The target is a bacterial metalloregulator, a transcription factor of the ArsR/SmtB family.

Target sequence: MENVLKLMKALSDETKLRIMFLLLEEELCVCELESVLGMEQSRISHALRVLRESGLISERRQAKWMFYKAADLPLALKAYLTEEAETDPRSKGDRIAASELLSSDKPRSKRCPLRDKD

Starting minibinder sequence: GEALEEIEREFRRALRAMGAFADALEELEEEAEKRGDEELLAKFDELHEELEEAFSRFLAFFVALKRALREEEEEENG

Computed backbone of the complex, before any changes:
Amino acid sequence: MENVLKLMKALSDETKLRIMFLLLEEELCVCELESVLGMEQSRISHALRVLRESGLISERRQAKWMFYKAADLPLALKAYLTEEAETDPRSKGDRIAASELLSSDKPRSKRCPLRDKD
Amino acid sequence: GEALEEIEREFRRALRAMGAFADALEELEEEAEKRGDEELLAKFDELHEELEEAFSRFLAFFVALKRALREEEEEENG
């Protein structure tokens, strides 16, 4: 974490928190985040850029896809996010939706049209 | 219980206020950069480390408090 102010702003932002709660457990792409959160791609992409620039998430490119996961977080921050993710009712709903999406019979490429080319 | 729900609600309220405070601090830093106020900018660099430590302790305190209150709740109900 290079900038505590960015961290404070991220923890006050509901969309960024929902994304963080999901990425603590799963590596997801934008399409999957859109599906789970029910938000427009541009809103998700903007939040992901801010979180990446804040050092809270990392990205991995595989072919033409970008995957995101939580970065290695300081102990206090990770403990807070983990505790909230397990007790916040909205986070529980988001995580159930993600689990169902990832465990479906459909391959991941069919859940995201841009991945069909792999 | 009711005490745990209230403290969780108030903590979220405190975090939102800290976000607004962070916005104000960023604006102040931007103004200092525009003016070329090198002394204030150097002070901000120093204070950011102090703020980071304080914020980390604040988060750790809340996690510990929440766990303690949950444990008391389980003892009363169990």

Every structure and binding effect described here is a computational prediction, not a measurement.

## Design 1: A22Q and F55Y

The binder takes A22Q on its first helix and F55Y on its second, and predicted binding is far weaker. In the starting design, A22 sits against the target's L5, M8 and K9, while F55 lies on a hydrophobic patch formed by target residues V4, L7, M8 and L11. The variant cannot be placed reliably on the target. Both substitutions add bulk and polarity where there may be little room for either, but their effects cannot be separated. The starting design remains the baseline.

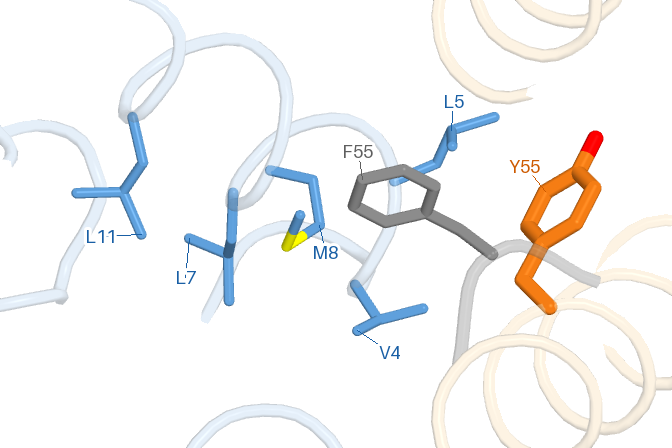
Close-up of F55Y, with the old side chain in gray, the new one in orange and target residues V4, L5, L7, M8 and L11 in blue. Each close-up shows one of several predicted models, with close polar atoms joined by dashes; the text counts only contacts that most of the models share.

## Design 2: R67V

R67V, on the second helix, leaves predicted binding about the same. The arginine forms a salt bridge with the target's E83, which valine only grazes. Elsewhere, the binder's R12 gains a salt bridge with target E14, so the original pair may be either dispensable or compensated for. The baseline keeps R67.

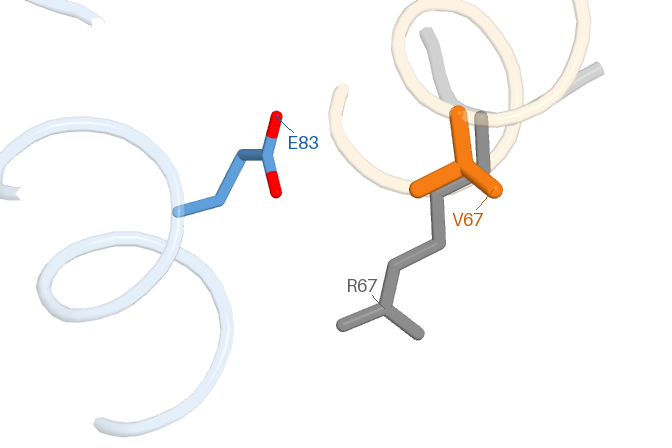
R67V beside the target's E83.

## Design 3: L59S

With L59S in the middle of the second helix, the design is predicted to bind far worse and is set aside. Leucine nestles among the target's L11, L77 and Y80, whereas the serine variant has no dependable binding mode. A small polar side chain probably leaves this hydrophobic site unfilled.

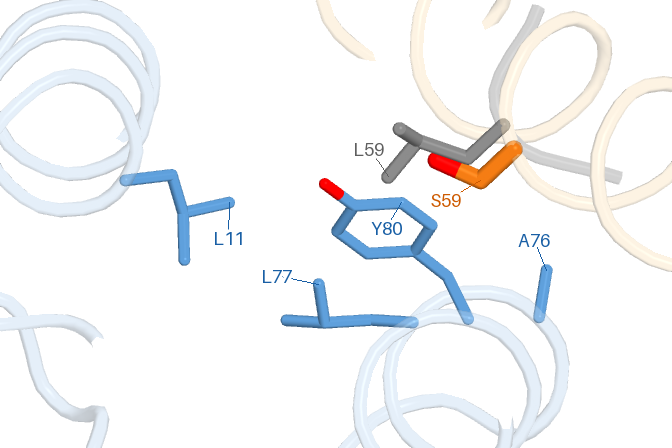
L59S with target residues L11, A76, L77 and Y80.

## Design 4: F11I and M18I

Two first-helix substitutions, F11I and M18I, together make little difference to predicted binding. I18 keeps the methionine's contact with target M8, but I11 scarcely reaches target Y80, where the phenylalanine rested. The binder's H48 picks up target L5, while its L51 loses target V4 and its K66 loses packing against target E83 and T87. Both substituted positions seem to tolerate another sizeable hydrophobic residue, but the baseline is unchanged.

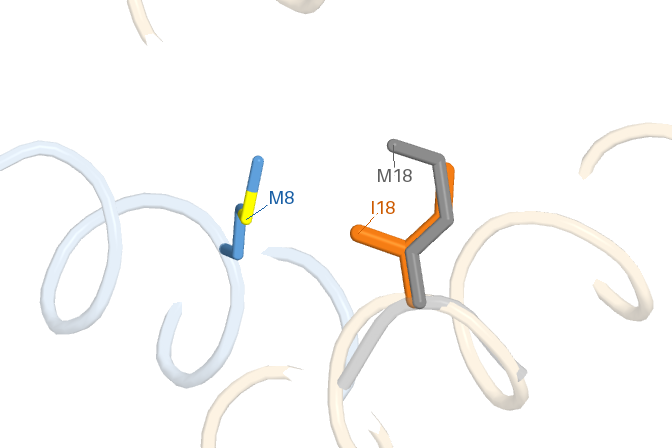
M18I next to the target's M8.

## Design 5: E26L

The calculation is indifferent to E26L on the first helix. Glutamate lies against the target's L5 and K9 and forms a salt bridge with the lysine. Leucine keeps only the L5 contact, and the binder's A22 also loses touch with K9. This salt bridge appears expendable, perhaps because the binder's D23 pairs with the same lysine. The substitution is not kept.

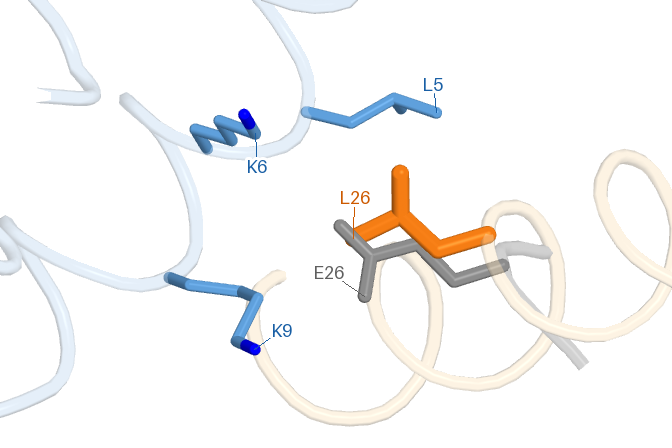
E26L with target residues L5, K6 and K9.

## Design 6: L25Y and F55P

Combining L25Y on the first helix with F55P on the second is expected to hurt badly. In the baseline, L25 touches target L5 and F55 covers the patch around target L7 and M8; the variant yields no trustworthy arrangement to compare. Proline removes the aromatic ring and tends to disrupt a helix, which is a plausible cause, though the larger residue at 25 could also contribute. Neither is retained.

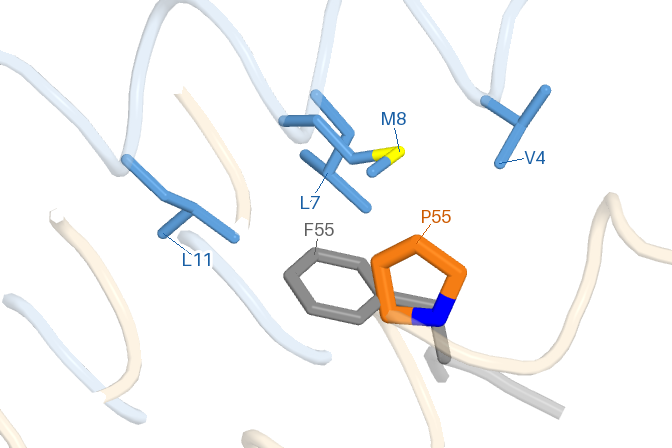
F55P with target residues V4, L7, M8 and L11.

## Design 7: F11V and A22S

F11V and A22S, both on the first helix, are strongly disfavored by the calculation and are dropped. Valine gives up most of the contact with target Y80. Serine hydrogen-bonds to the backbone of target L5 and stays against L5 and K9, but loses the alanine's contact with M8. A hydroxyl may be costly to bury here even with a partner. The tolerance of F11I in design 4 casts some suspicion on A22S, but valine is smaller than isoleucine, so either substitution could be responsible.

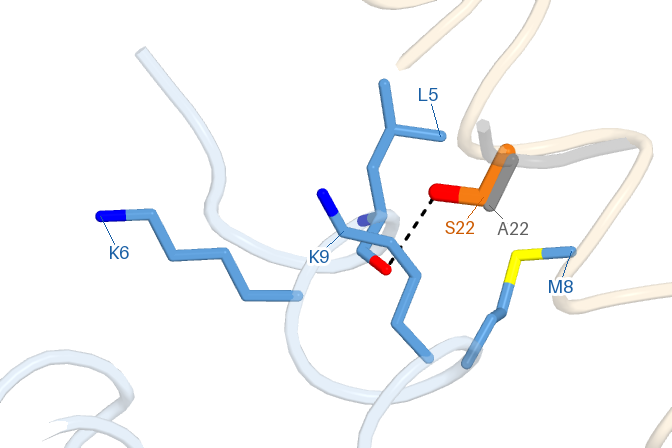
A22S among target residues L5, K6, M8 and K9.

## Design 8: L51Q and L59R

Predicted binding is much weaker when the second helix carries L51Q and L59R. The baseline's L51 meets target V4 and M8, and its L59 meets target L11, L77 and Y80. No convincing complex emerges for the variant. Putting an amide and a charge against these largely nonpolar surfaces is probably expensive, in keeping with the result for L59S. Both leucines stay.

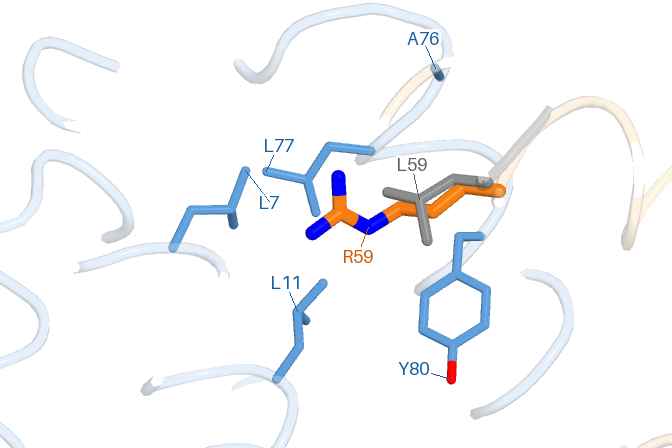
L59R, with the variant laid onto the earlier design's pose, near target residues L7, L11, A76, L77 and Y80.

## Design 9: E52Y

With E52Y on the second helix, the design is predicted to bind better. Glutamate touches only the target's V4, whereas tyrosine spreads across M1, V4, L7 and P74. Nearby, the binder's H48 gains target V4 and L5, and its F55 lets go of V4. The ring likely suits this nonpolar surface better than a carboxylate does, extending the hydrophobic interface. E52Y is carried forward in the new baseline.

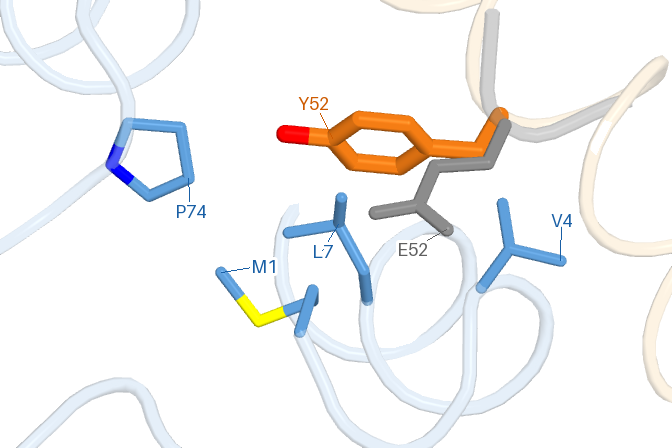
E52Y with target residues M1, V4, L7 and P74.

## Design 10: R70H

R70H, toward the end of the second helix, is predicted to bind about as well as the new baseline. Arginine pairs with the target's E83, while histidine makes no lasting contact. As at position 67, an individual salt bridge to E83 seems to be worth little. The baseline retains R70.

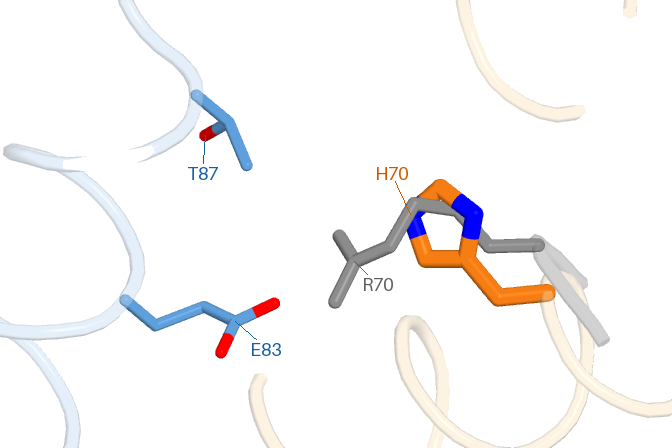
R70H near the target's E83 and T87.

## Design 11: G19F

The first-helix substitution G19F is expected to hurt a great deal. Glycine only brushes the target's M8, K9 and S12, and phenylalanine makes fuller contact with M8, L11 and S12. However, the binder's A22 loses target L5 and K9, and its R12 loses a salt bridge with target D88. The ring may act as a wedge where the helices need to approach closely, so that its own contacts come at the expense of others. Glycine stays.

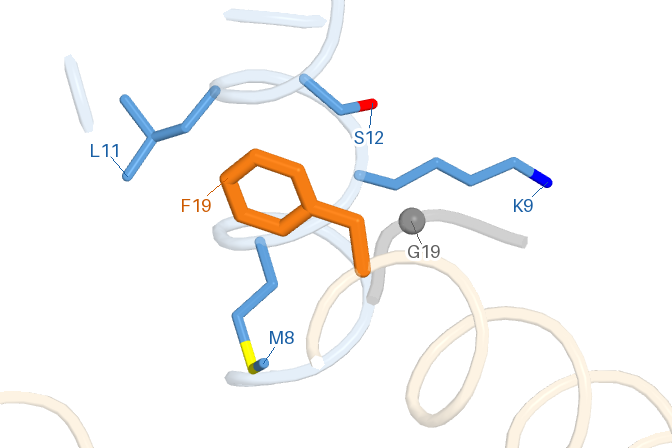
G19F with target residues M8, K9, L11 and S12.

## Design 12: E26D

Shortening a first-helix acid with E26D has no appreciable effect on predicted binding. Aspartate preserves the salt bridge to target K9 but gives up the glutamate's packing against L5 and K9. Taken with E26L, this suggests a permissive position that can spare either the charge or the packing. The baseline does not change.

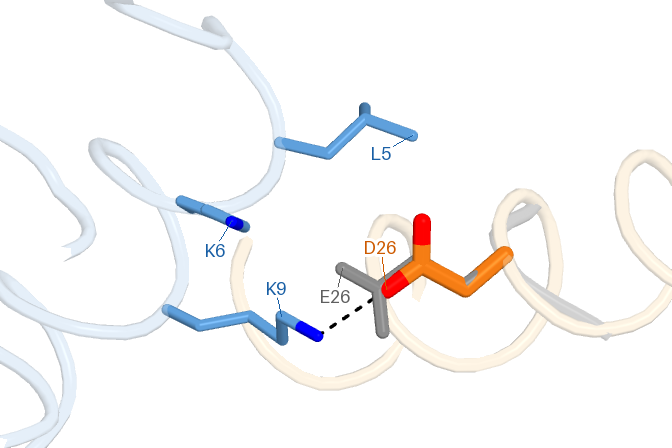
E26D beside target residues L5, K6 and K9.

## Design 13: L51M and R70K

The second-helix pair L51M and R70K is disfavored by the calculation and is not adopted. Methionine keeps target V4 but trades M8 for L5, and the binder's A22 also loses M8. Lysine fails to maintain the arginine's salt bridge with target E83. Because R70H loses that bridge at no evident cost, poorer coverage of M8 is the likelier explanation, although L51M is not tested alone.

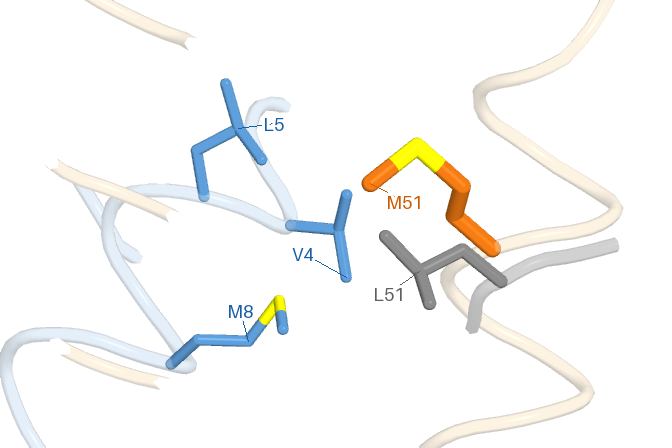
L51M with target residues V4, L5 and M8.

## Design 14: A22I

A22I on the first helix makes predicted binding far weaker. Isoleucine touches the same target residues as alanine, L5, M8 and K9, and the binder's L15 gains target L11. Yet the binder's D23 and E26 no longer lie snugly against K9, and its R12 loses the salt bridge to target D88. The branched side chain probably props the helix away from the target. Alanine is retained.

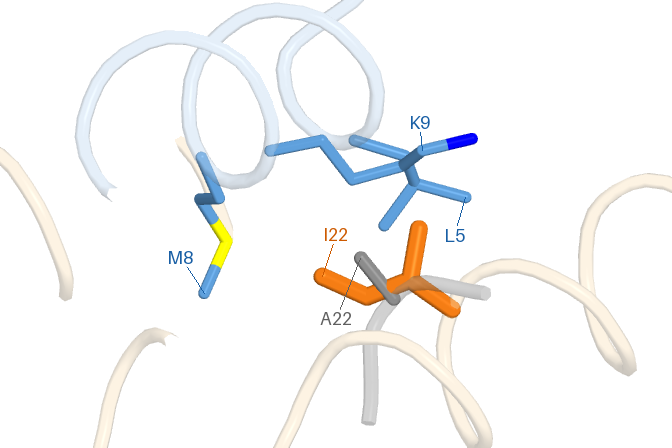
A22I among target residues L5, M8 and K9.

## Design 15: D23N and E26N

With D23N and E26N on the first helix, the design is predicted to bind worse. Both acids form salt bridges with target K9 in the baseline. N23 still rests against the lysine without a charge to pair, and N26 hardly reaches it or target L5. Since E26L is tolerated, K9 may need at least one acidic partner, or D23 may matter in its own right. Both acids stay.

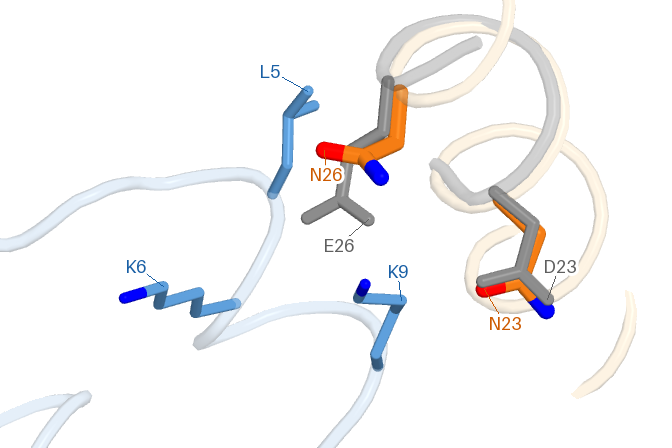
E26N and D23N with target residues L5, K6 and K9.

## Design 16: R67K

Predicted binding is essentially unchanged by R67K on the second helix. Lysine keeps the positive charge, but the salt bridge with target E83 dwindles to a glancing contact. This agrees with R67V in suggesting that little depends on that bridge. The substitution is not carried forward.

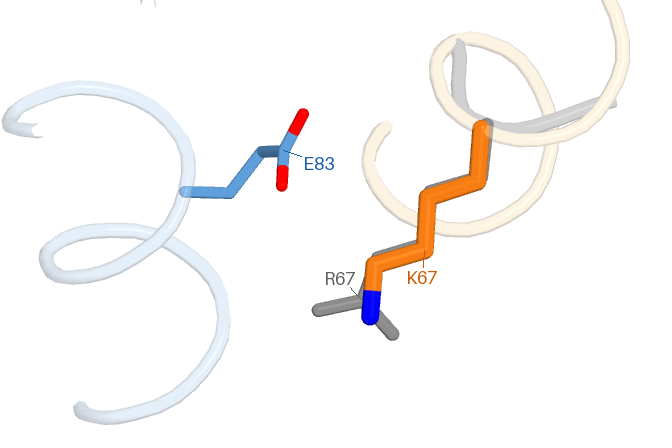
R67K beside the target's E83.

## Design 17: R16Y

R16Y, on the first helix, is expected to hurt. Arginine only skims target S12, whereas tyrosine lies against S12, D13 and L17. The binder's R12 also gains contact with target L17 and a hydrogen bond to target Y80. These added contacts do not explain the weaker prediction. The baseline keeps R16.

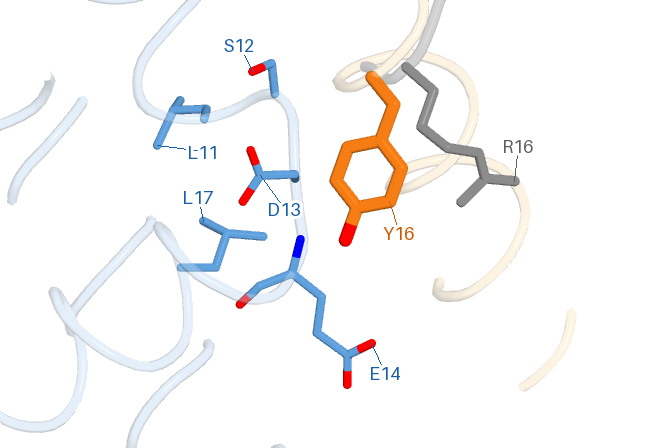
R16Y with target residues L11, S12, D13, E14 and L17.

## Design 18: E8R and K66H

E8R on the first helix and K66H on the second are together favored by the calculation. The binder's E8 has no persistent contact, but R8 lies against the target's E84 and D88. H66 gives up the lysine's salt bridge with target E84 and hydrogen bond to T87; it still touches T87, and now contacts and hydrogen-bonds to target E83. The binder's R12 also gains target L17 and F21, and its F62 gains target E84. Reversing a negative charge beside an acidic surface plausibly helps, but so might the histidine's fit, and neither is isolated. Both substitutions join the baseline.

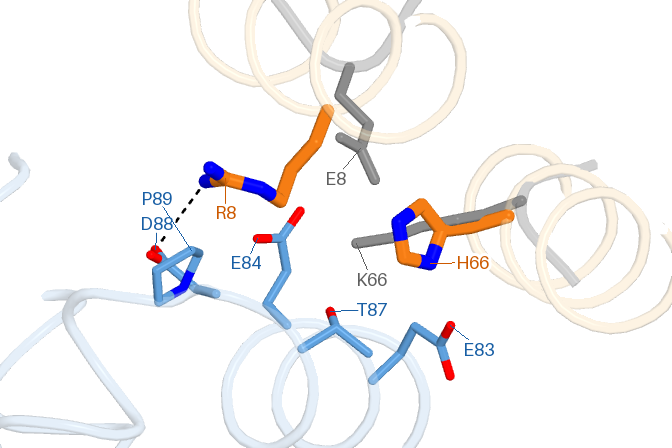
K66H and E8R with target residues E83, E84, T87, D88 and P89.

## The resulting binder

The best design overall is design 18, which carries E8R, E52Y and K66H. It is predicted to bind far better than the starting design, and its interface is modelled with confidence.

Final sequence: GEALEEIRREFRRALRAMGAFADALEELEEEAEKRGDEELLAKFDELHEELYEAFSRFLAFFVALHRALREEEEEENG

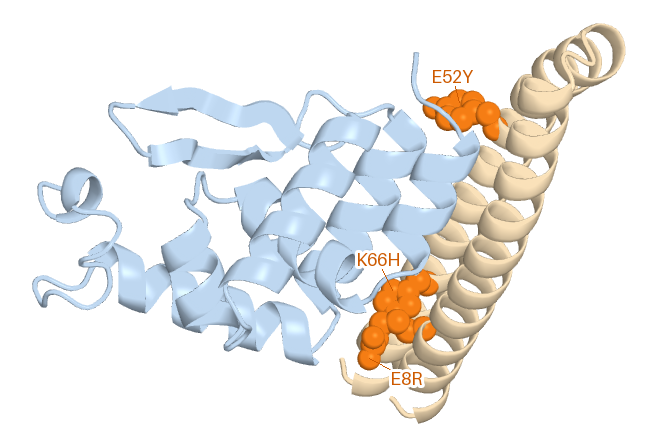
The whole final complex, with the target in pale blue, the binder in pale orange and the side chains that differ from the start as orange spheres.

## What this target wants

The predictions favor a hydrophobic center, built largely from the binder's second helix. L51, Y52 and F55 cover the target's V4, L7, M8 and L11, while L59 sits among target L11, L77 and Y80. The clearest evidence is for tyrosine over glutamate at 52 and leucine over serine at 59; support for leucine at 51 and phenylalanine at 55 comes from paired substitutions. The binder's F11, L15, F62 and V63 gather around target Y80, and positions 11 and 18 tolerate isoleucine.

On the binder's first helix, the predictions favor very small residues at 19 and 22, facing target M8 and K9. Every design that replaces this glycine or alanine is predicted to bind far worse, even when it adds a contact or hydrogen bond.

Around the center, they favor complementary charge: an acid near target K9, supplied by binder positions 23 and 26, and arginines at 8 and 12 facing target E84 and D88, with R8 favored in combination with histidine at 66. Positions 26, 67 and 70 are individually forgiving. The changes to avoid, by these predictions, are polar or charged residues in the hydrophobic center, proline within the second helix, added bulk at 19 or 22, tyrosine at 16, and removal of both acids beside target K9.